The target is a DUF3010 domain-containing protein from Flavobacterium.

Target sequence: MKVCAIEIKSNKIIFVVLEKDSDNQITESTGKVKTIVLDDDHNHSQVIDCIETIHSHFNSLEIDKIVILSRSSKGQFSSSGISFKLEGFIQAYKNKPVEFVSPKTLSAFYKKNTLGIAAQFSYQSEASKLAYYILNS

Starting nanobody (VHH) binder, numbered sequentially along its chain: EVQLVESGGGLVQPGGSLTLSCAASGSTGTPIYMAWYRQAPGKKRELVAGITRKGFTLYMDSVKGRFTISRDNAKNSVYLQMNSLRAEDTAVYYCAALYLESEALKQYWGQGTLVTVSS

This is the structural model for those sequences.
Amino acid sequence: MKVCAIEIKSNKIIFVVLEKDSDNQITESTGKVKTIVLDDDHNHSQVIDCIETIHSHFNSLEIDKIVILSRSSKGQFSSSGISFKLEGFIQAYKNKPVEFVSPKTLSAFYKKNTLGIAAQFSYQSEASKLAYYILNS
Amino acid sequence: EVQLVESGGGLVQPGGSLTLSCAASGSTGTPIYMAWYRQAPGKKRELVAGITRKGFTLYMDSVKGRFTISRDNAKNSVYLQMNSLRAEDTAVYYCAALYLESEALKQYWGQGTLVTVSS
């Protein structure tokens, strides 16, 4: 099973791709592209290019599903407007299932489990936890 | 800069066949993903078929079993074999290629080739 896990921060999509083989070995398959950035969400051509690039990249990854770490729209830690636009662009992807997982669900899993793979960079930490959770749940 | 050139479009009768070709030039690498899109008059552009560097393919539902996408990595080319053509397949067909350039993704588009399916 090959999963693309996503954390959205501000104008940036951060993703990790993990694959579990028939021997239950989990390998990192993200490749060189670890983020996609939208510089100006009021620029129509940039928005169109961003959507098409996201969807084409998902097609290129040969993945079974996409999972997004869900976001808050309320409270002092609420997400920015551009972040919800990026979420919507990802949700519009038609070729594979797109699912959400809450931070609370992820936290509960890691009270009983250990992350068995290291993220390549610290900014990928939450996406790595999410991908590993999906492959072991 | 990468340029994509489509060929093989034309007029064909229902039930007929066409092969579309797309060649990429001006690149120093192999695209990680190539695809065919189509746009009928007054409609949105839609994905028809895609193929990864490793040869994994995907198709829109209405063309499954009738269309076959393939690629030749040595020529940086992608092909669409279209069989059992129907009037609703009439559209301008566009080639797209996704490249990884200096750790950034870049998608390039061809100019399009017209396919008309008419009796």
């Amino acid at each position: 099973m090959k999963v693309c896990a996503i954390e959205i921060k501000s104008n940036k999509i951060i993703f990790v791709v993990l694959e579990k083989d028939s021997d239950n070995q989990i390998t990192e398959s993200t490749g060189k592209v670890k983020t996609i950035v939208l510089d100006d969400d009021h620029n129509h051509s940039q928005v169109i290019d961003c959507i098409e690039t996201i969807h084409s990249h998902f097609n290129s990854l040969e993945i079974d599903k996409i999972v997004i770490l869900s976001r808050s729209s309320k409270g002092q830690f609420s997400s920015s407007g551009i972040s919800f636009k990026l979420e919507g662009f990802i949700q519009a992807y038609k070729n594979k299932p797109v699912e959400f997982v809450s931070p609370k669900t992820l936290s509960a899993f890691y009270k009983k489990n250990t992350l068995g793979i290291a993220a390549q960079f610290s900014y990928q930490s939450e996406a790595s936890k999410l991908a590993y959770y999906i492959l072991n749940s | 800069e990468v340029q994509l050139v489509e060929s093989g479009g034309g007029l064909v009768q229902p039930g007929g066949s066409l092969t579309l070709s797309c060649a990429a030039s001006g690149s120093t690498g192999t695209p990680i993903y190539m695809a065919w899109y189509r746009q009928a008059p007054g409609k949105k552009r839609e994905l028809v078929a895609g193929i990864t560097r490793k040869g994994f393919t995907l198709y829109m539902d209405s063309v499954k079993g009738r269309f076959t996408i393939s690629r030749d990595n040595a020529k940086n080319s992608v092909y669409l074999q279209m069989n059992s053509l129907r009037a609703e397949d009439t559209a301008v067909y566009y080639c797209a290629a996704l490249y990884l350039e200096s750790e950034a993704l870049k998608q390039y588009w061809g100019q399009g080739t017209l396919v008309t399916v008419s009796s």

Every structure and binding outcome here comes from prediction, and none has been measured.

## Candidate 1: L98->V

Problem: Does the binder's L98->V variant bind better or worse than the starting design?

Solution: Far worse; predicted binding drops sharply. L98, in the CDR3 loop, rests against target helix residues S56 and H57. With valine, no reliable binding mode emerges, perhaps because the shorter side chain cannot reach that surface.

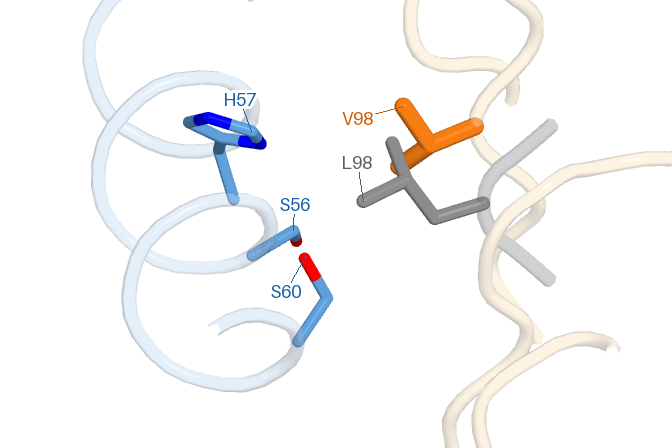
L98->V, with the old side chain gray, the new one orange, and target S56, H57 and S60 blue. These views use one predicted model apiece and draw its polar contacts as dashes; the text goes by what most predictions agree on, which may be fewer bonds.

## Candidate 2: T52->N and L98->Y

Problem: Does binding survive T52->N and L98->Y intact?

Solution: No, it is predicted to weaken greatly. Binder T52, in CDR2, contacts target S60 and hydrogen-bonds to target E62, while binder L98 meets the helix. The double mutant cannot be placed with confidence, and this pairing does not separate the two effects.

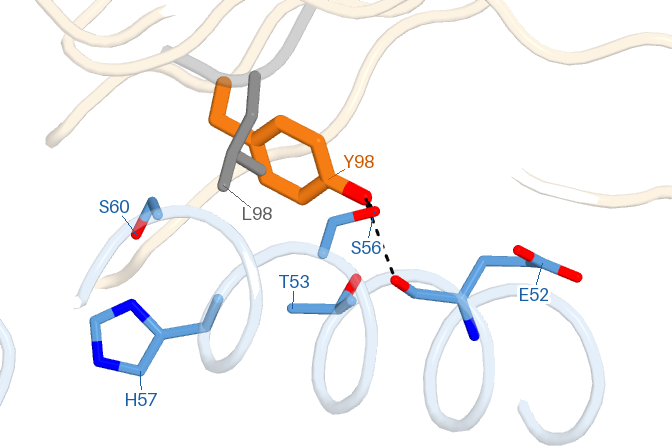
L98->Y beside target E52, T53, S56, H57 and S60.

## Candidate 3: Y33->F and L105->W

Problem: Would ordering Y33->F with L105->W give you a better binder?

Solution: No, a much worse one is predicted, with no dependable pose. Binder Y33, in CDR1, hydrogen-bonds to target N59, and phenylalanine lacks its hydroxyl. Binder L105, in CDR3, nestles among target V33, I36, T53 and H57, where tryptophan may be too bulky. Either change could be responsible.

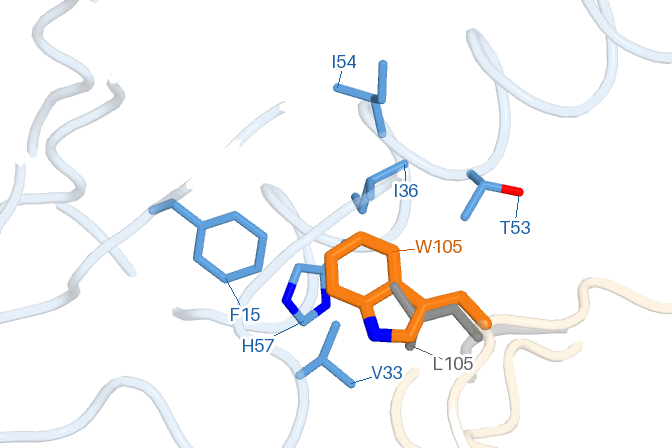
L105->W laid onto the earlier pose, among target F15, V33, I36, T53, I54 and H57.

## Candidate 4: Q107->D

Problem: What does Q107->D do to binding?

Solution: Predicted binding becomes far weaker. Binder Q107, in CDR3, hydrogen-bonds to target S56, whereas aspartate leaves the whole complex uncertain. It may be too short to keep that bond, and its negative charge may sit poorly near target E52.

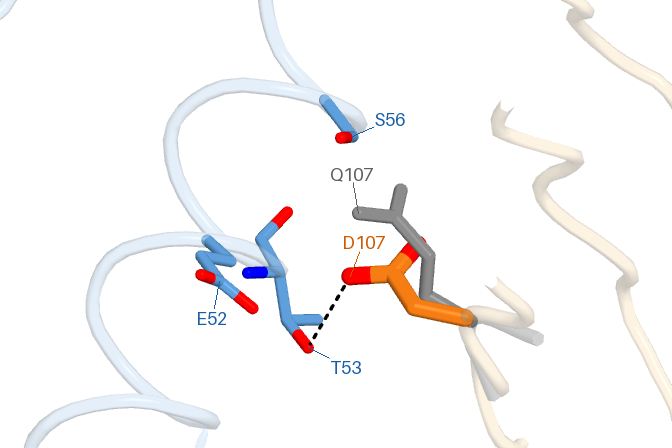
Q107->D near target E52, T53 and S56.

## Candidate 5: E101->L and A104->Y

Problem: With E101->L and A104->Y, would the binder hold the target more firmly?

Solution: Yes, a firmer hold is predicted. Neither CDR3 position makes a consistent target contact before or after, so contacts do not explain the gain. The pair might favor a useful loop shape. Both mutations carry forward into the best design so far.

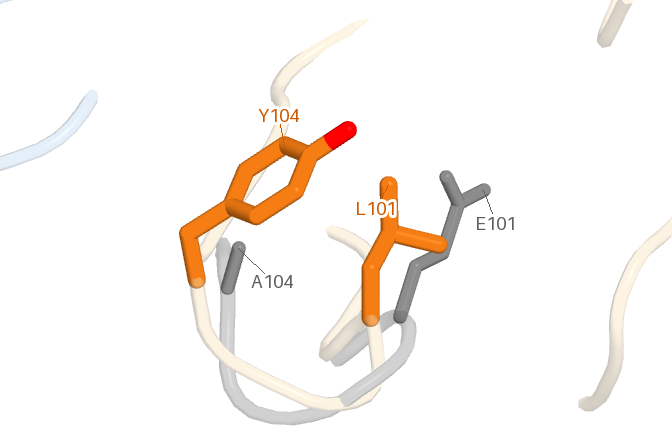
E101->L and A104->Y, with no target residue close enough to draw.

## Candidate 6: Y33->E

Problem: You are considering Y33->E. Does it bind better or worse than the best design so far?

Solution: Much worse, according to the prediction. Binder Y33 lies against target S56, N59 and S60, and no convincing pose remains with glutamate. Although glutamate can accept hydrogen bonds, it probably cannot replace the ring's broad packing surface.

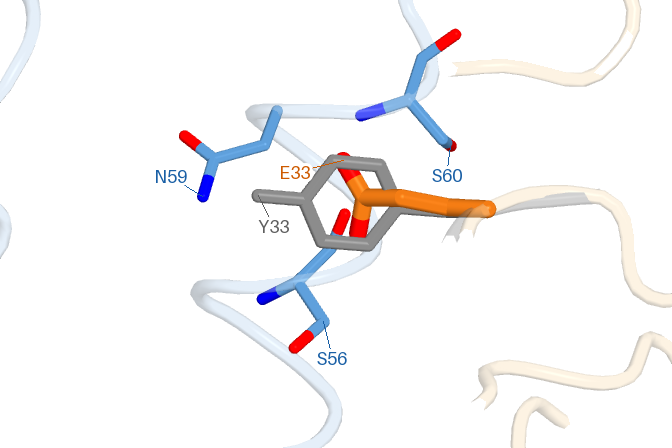
Y33->E laid onto the earlier pose, beside target S56, N59 and S60.

## Candidate 7: T52->Y

Problem: Does binding come through T52->Y intact?

Solution: No, predicted binding weakens severely. The binder's small threonine fits against target S60 and E62 and hydrogen-bonds to the latter. Tyrosine yields no settled pose. It also carries a hydroxyl, but on a long ring that probably overshoots this close contact.

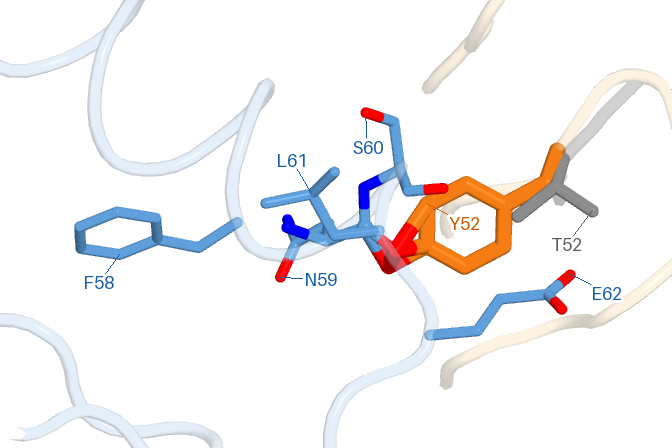
T52->Y beside the target stretch from F58 to E62.

## Candidate 8: I32->L and K54->F

Problem: Would ordering I32->L with K54->F improve on the binder you have now?

Solution: No, it is predicted to be worse. In CDR1, binder I32 grazes target H57 and S60, while leucine reaches only S60. In CDR2, binder position 54 brushes target E62 as either residue. Losing lysine's positive charge near that glutamate could matter, but such faint contacts cannot settle the cause.

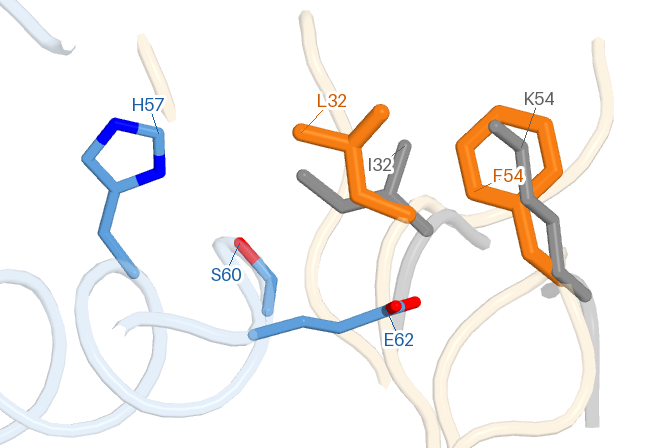
I32->L and K54->F with target H57, S60 and E62.

## Candidate 9: L98->M and L105->T

Problem: What consequence do L98->M and L105->T have for binding?

Solution: Modelled binding becomes much weaker, and the binder's placement turns uncertain. Both binder leucines normally meet target H57, with L105 also reaching target V33 and I36. Methionine is more flexible and threonine smaller and more polar, so either might loosen this packing.

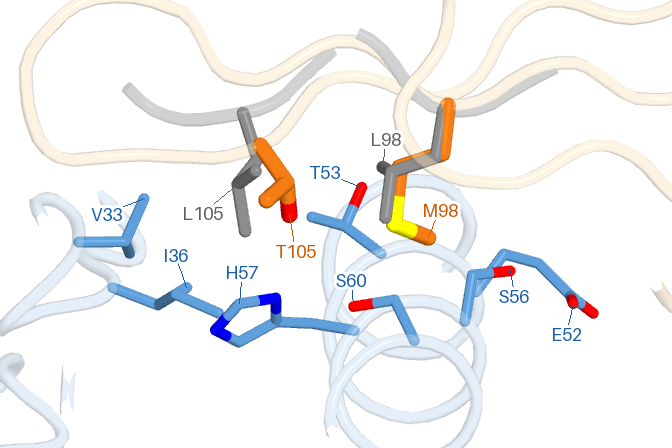
L105->T and L98->M laid onto the earlier pose, near target V33, I36, T53, S56 and H57.

## Candidate 10: L100->S

Problem: Would the binder grip the target more firmly with L100->S?

Solution: Yes, a firmer grip is predicted. Binder L100, in CDR3, presses against target loop residues K32 and V33, which serine only skims. Meanwhile, binder framework residue Y37 gains a hydrogen bond to target S56. The smaller residue may let the binder settle better against the helix. S100 joins L101 and Y104 in the best design so far.

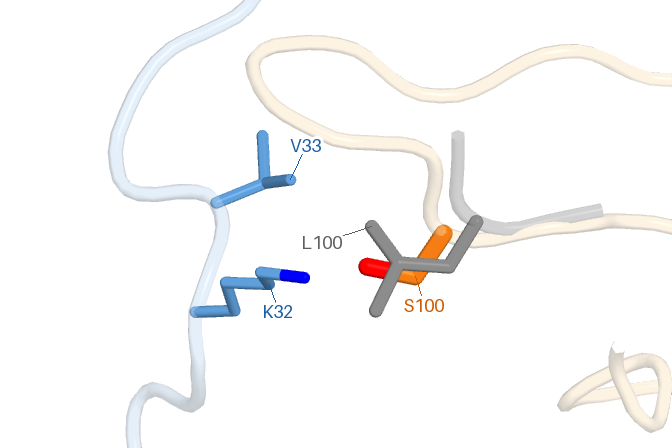
L100->S beside target K32 and V33.

## Candidate 11: L105->H

Problem: Does an L105->H variant bind better or worse than the best design so far?

Solution: Far worse; expected binding falls steeply. Binder L105's contacts with target V33, I36, T53 and H57 give way to an unresolved pose. Histidine's polar ring probably suits the hydrophobic valine and isoleucine less well than leucine does.

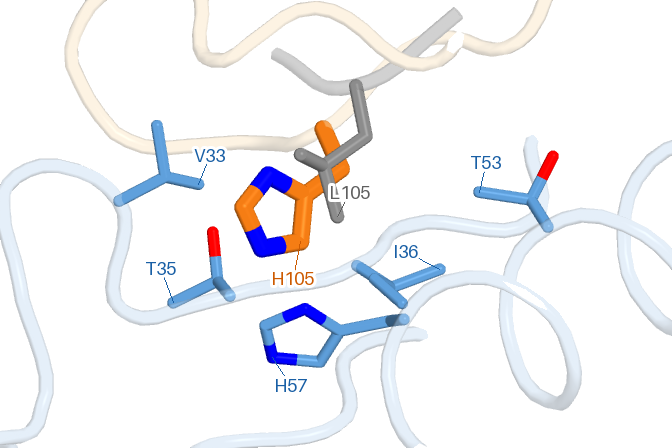
L105->H among target V33, T35, I36, T53 and H57.

## Candidate 12: Y104->V and L105->F

Problem: Does binding stay intact after Y104->V and L105->F?

Solution: No, it weakens in the prediction. Binder position 104 touches target V33 lightly as either residue. Binder F105 keeps leucine's partners and adds target F15, so reaching more residues does not guarantee improvement. The loss could come from the ring's fit, the removal of binder Y104, or both.

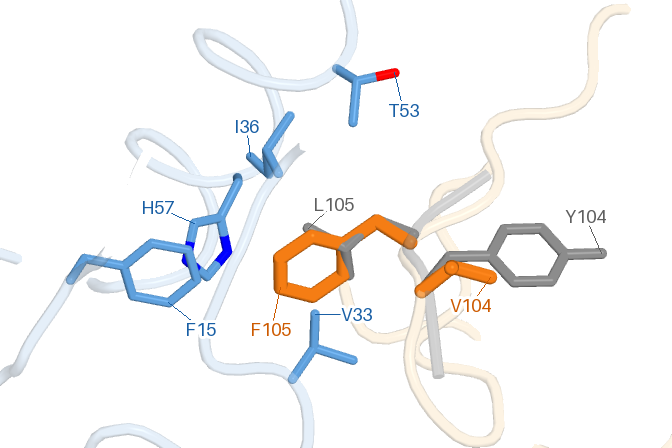
L105->F and Y104->V with target F15, V33, I36, T53 and H57.

## Candidate 13: Y104->L

Problem: Would ordering Y104->L alone give you a better binder?

Solution: No, a worse binder is expected. Tyrosine and leucine both just brush target V33, so contacts leave the difference unexplained. This single mutation does show a predicted preference for tyrosine over leucine here, possibly because its ring supports the shape of CDR3.

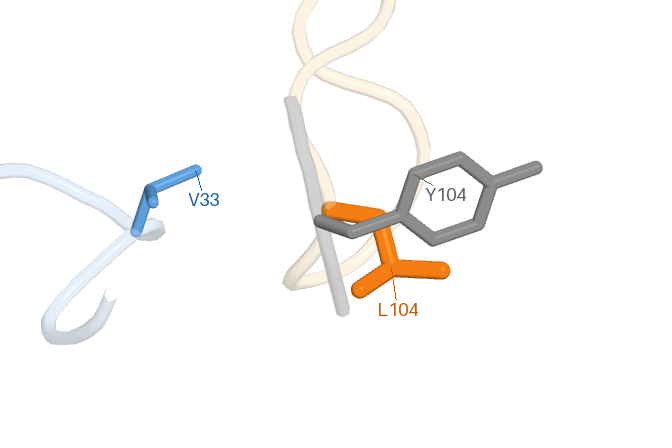
Y104->L beside target V33.

## Candidate 14: S102->R and L105->Y

Problem: How do S102->R and L105->Y affect binding?

Solution: Computed binding becomes far weaker. The pose shifts: binder Y105 leaves leucine's site to pack against and hydrogen-bond with target H55, and binder framework residue R45 loses its salt bridge to target E52. CDR3 position 102 has no stable target contact either way. Tyrosine may fit the original site poorly, though its effect is not isolated.

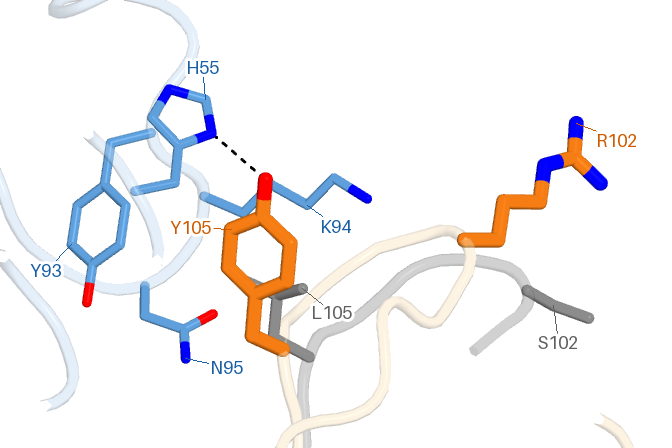
L105->Y and S102->R, with the old binder laid onto the new pose, near target H55, Y93, K94 and N95.

## Candidate 15: L98->Y

Problem: With L98->Y alone, would the binder hold on more firmly?

Solution: No, it is predicted to hold far less firmly. Binder L98 fits against target S56 and H57, but tyrosine gives no trustworthy arrangement. Since the smaller valine also fares badly, this spot seems to select for leucine's size and shape.

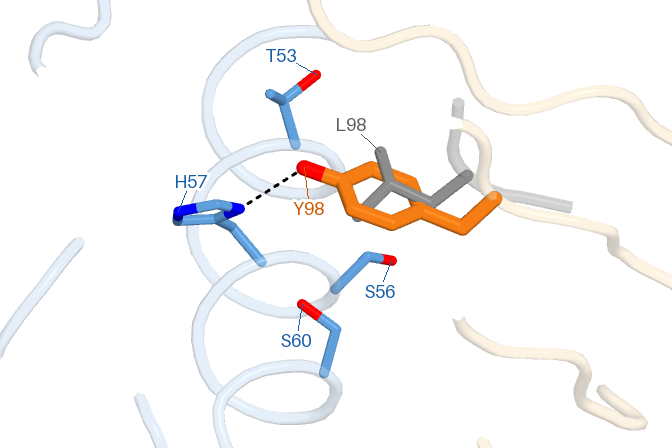
L98->Y beside target T53, S56, H57 and S60.

## Candidate 16: Y33->R

Problem: Suppose you order Y33->R. Does it bind better or worse than the best design so far?

Solution: Much worse in the prediction, with no well-defined pose. Arginine can donate hydrogen bonds, but its flexible, charged side chain probably cannot reproduce the way binder Y33 covers target S56, N59 and S60 while bonding to N59.

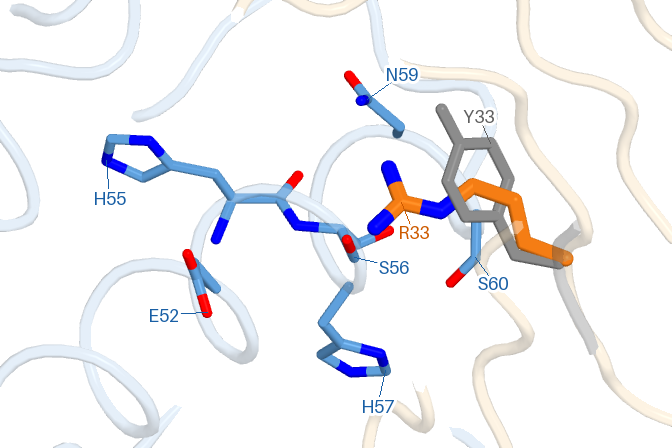
Y33->R laid onto the earlier pose, near target residues including S56, N59 and S60.

## Candidate 17: K54->R and E103->S

Problem: Does binding survive K54->R and E103->S intact?

Solution: No, predicted binding weakens greatly, and the pose becomes unreliable. Beforehand, binder K54 only grazes target E62, and binder E103, in CDR3, only grazes target V33. These marginal contacts do not explain so large a loss, and neither mutation is tested alone.

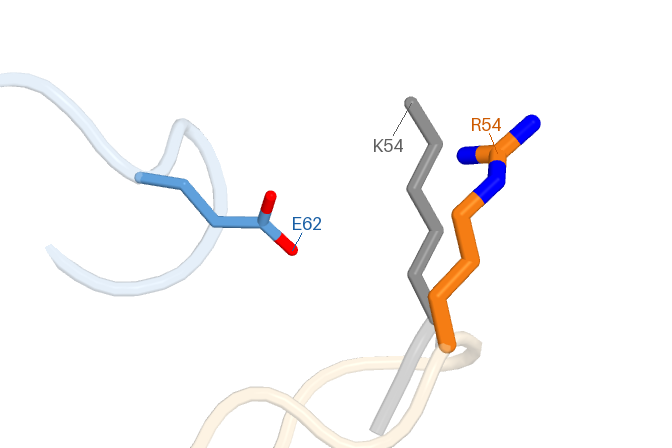
K54->R laid onto the earlier pose, beside target E62.

## What the predictions favor

The overall best is candidate 10, which carries L100->S, E101->L and A104->Y and is predicted to bind far better than the start, with a confidently modelled interface.

Final sequence: EVQLVESGGGLVQPGGSLTLSCAASGSTGTPIYMAWYRQAPGKKRELVAGITRKGFTLYMDSVKGRFTISRDNAKNSVYLQMNSLRAEDTAVYYCAALYSLSEYLKQYWGQGTLVTVSS

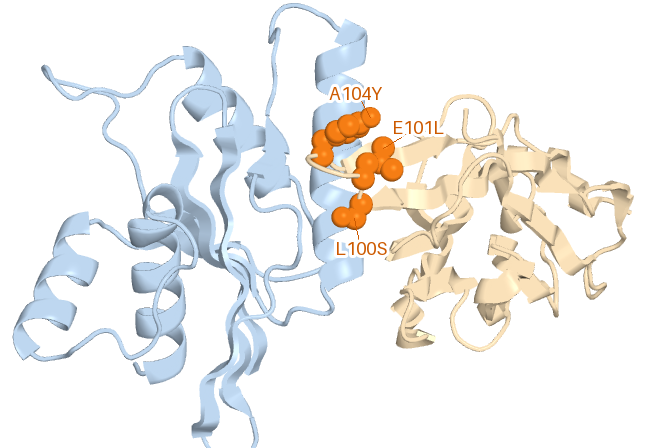
The final complex, with the target pale blue, the binder pale orange, and side chains that differ from the start as orange spheres.

The predictions favor a binder that fits closely along the target helix from E52 to S60. Leucine is preferred at binder position 98, against target S56 and H57, and at binder position 105, among target V33, I36, T53 and H57. Binder Y33 supplies an aromatic face and a hydrogen bond to target N59, while small, polar binder T52 bonds to target E62.

Binder Q107 and Y37 both hydrogen-bond to target S56, and binder R45 pairs its positive charge with target E52. Binder I32, F56, L58 and W109 add packing against target S60, E62, N59 and E52, respectively. The roles of binder Y37, R45, F56, L58 and W109 rest on modelled contacts alone, since none is mutated.

Elsewhere in CDR3, the predictions favor a small serine at 100 and the pairing of L101 with Y104, despite their scant target contact. They argue against charged replacements for binder Y33 or Q107, a bulky ring at binder 52, valine or tyrosine at binder 98, and polar side chains at binder 105. Aromatic residues at 105 also fare worse, though apart from histidine they appear only alongside another mutation.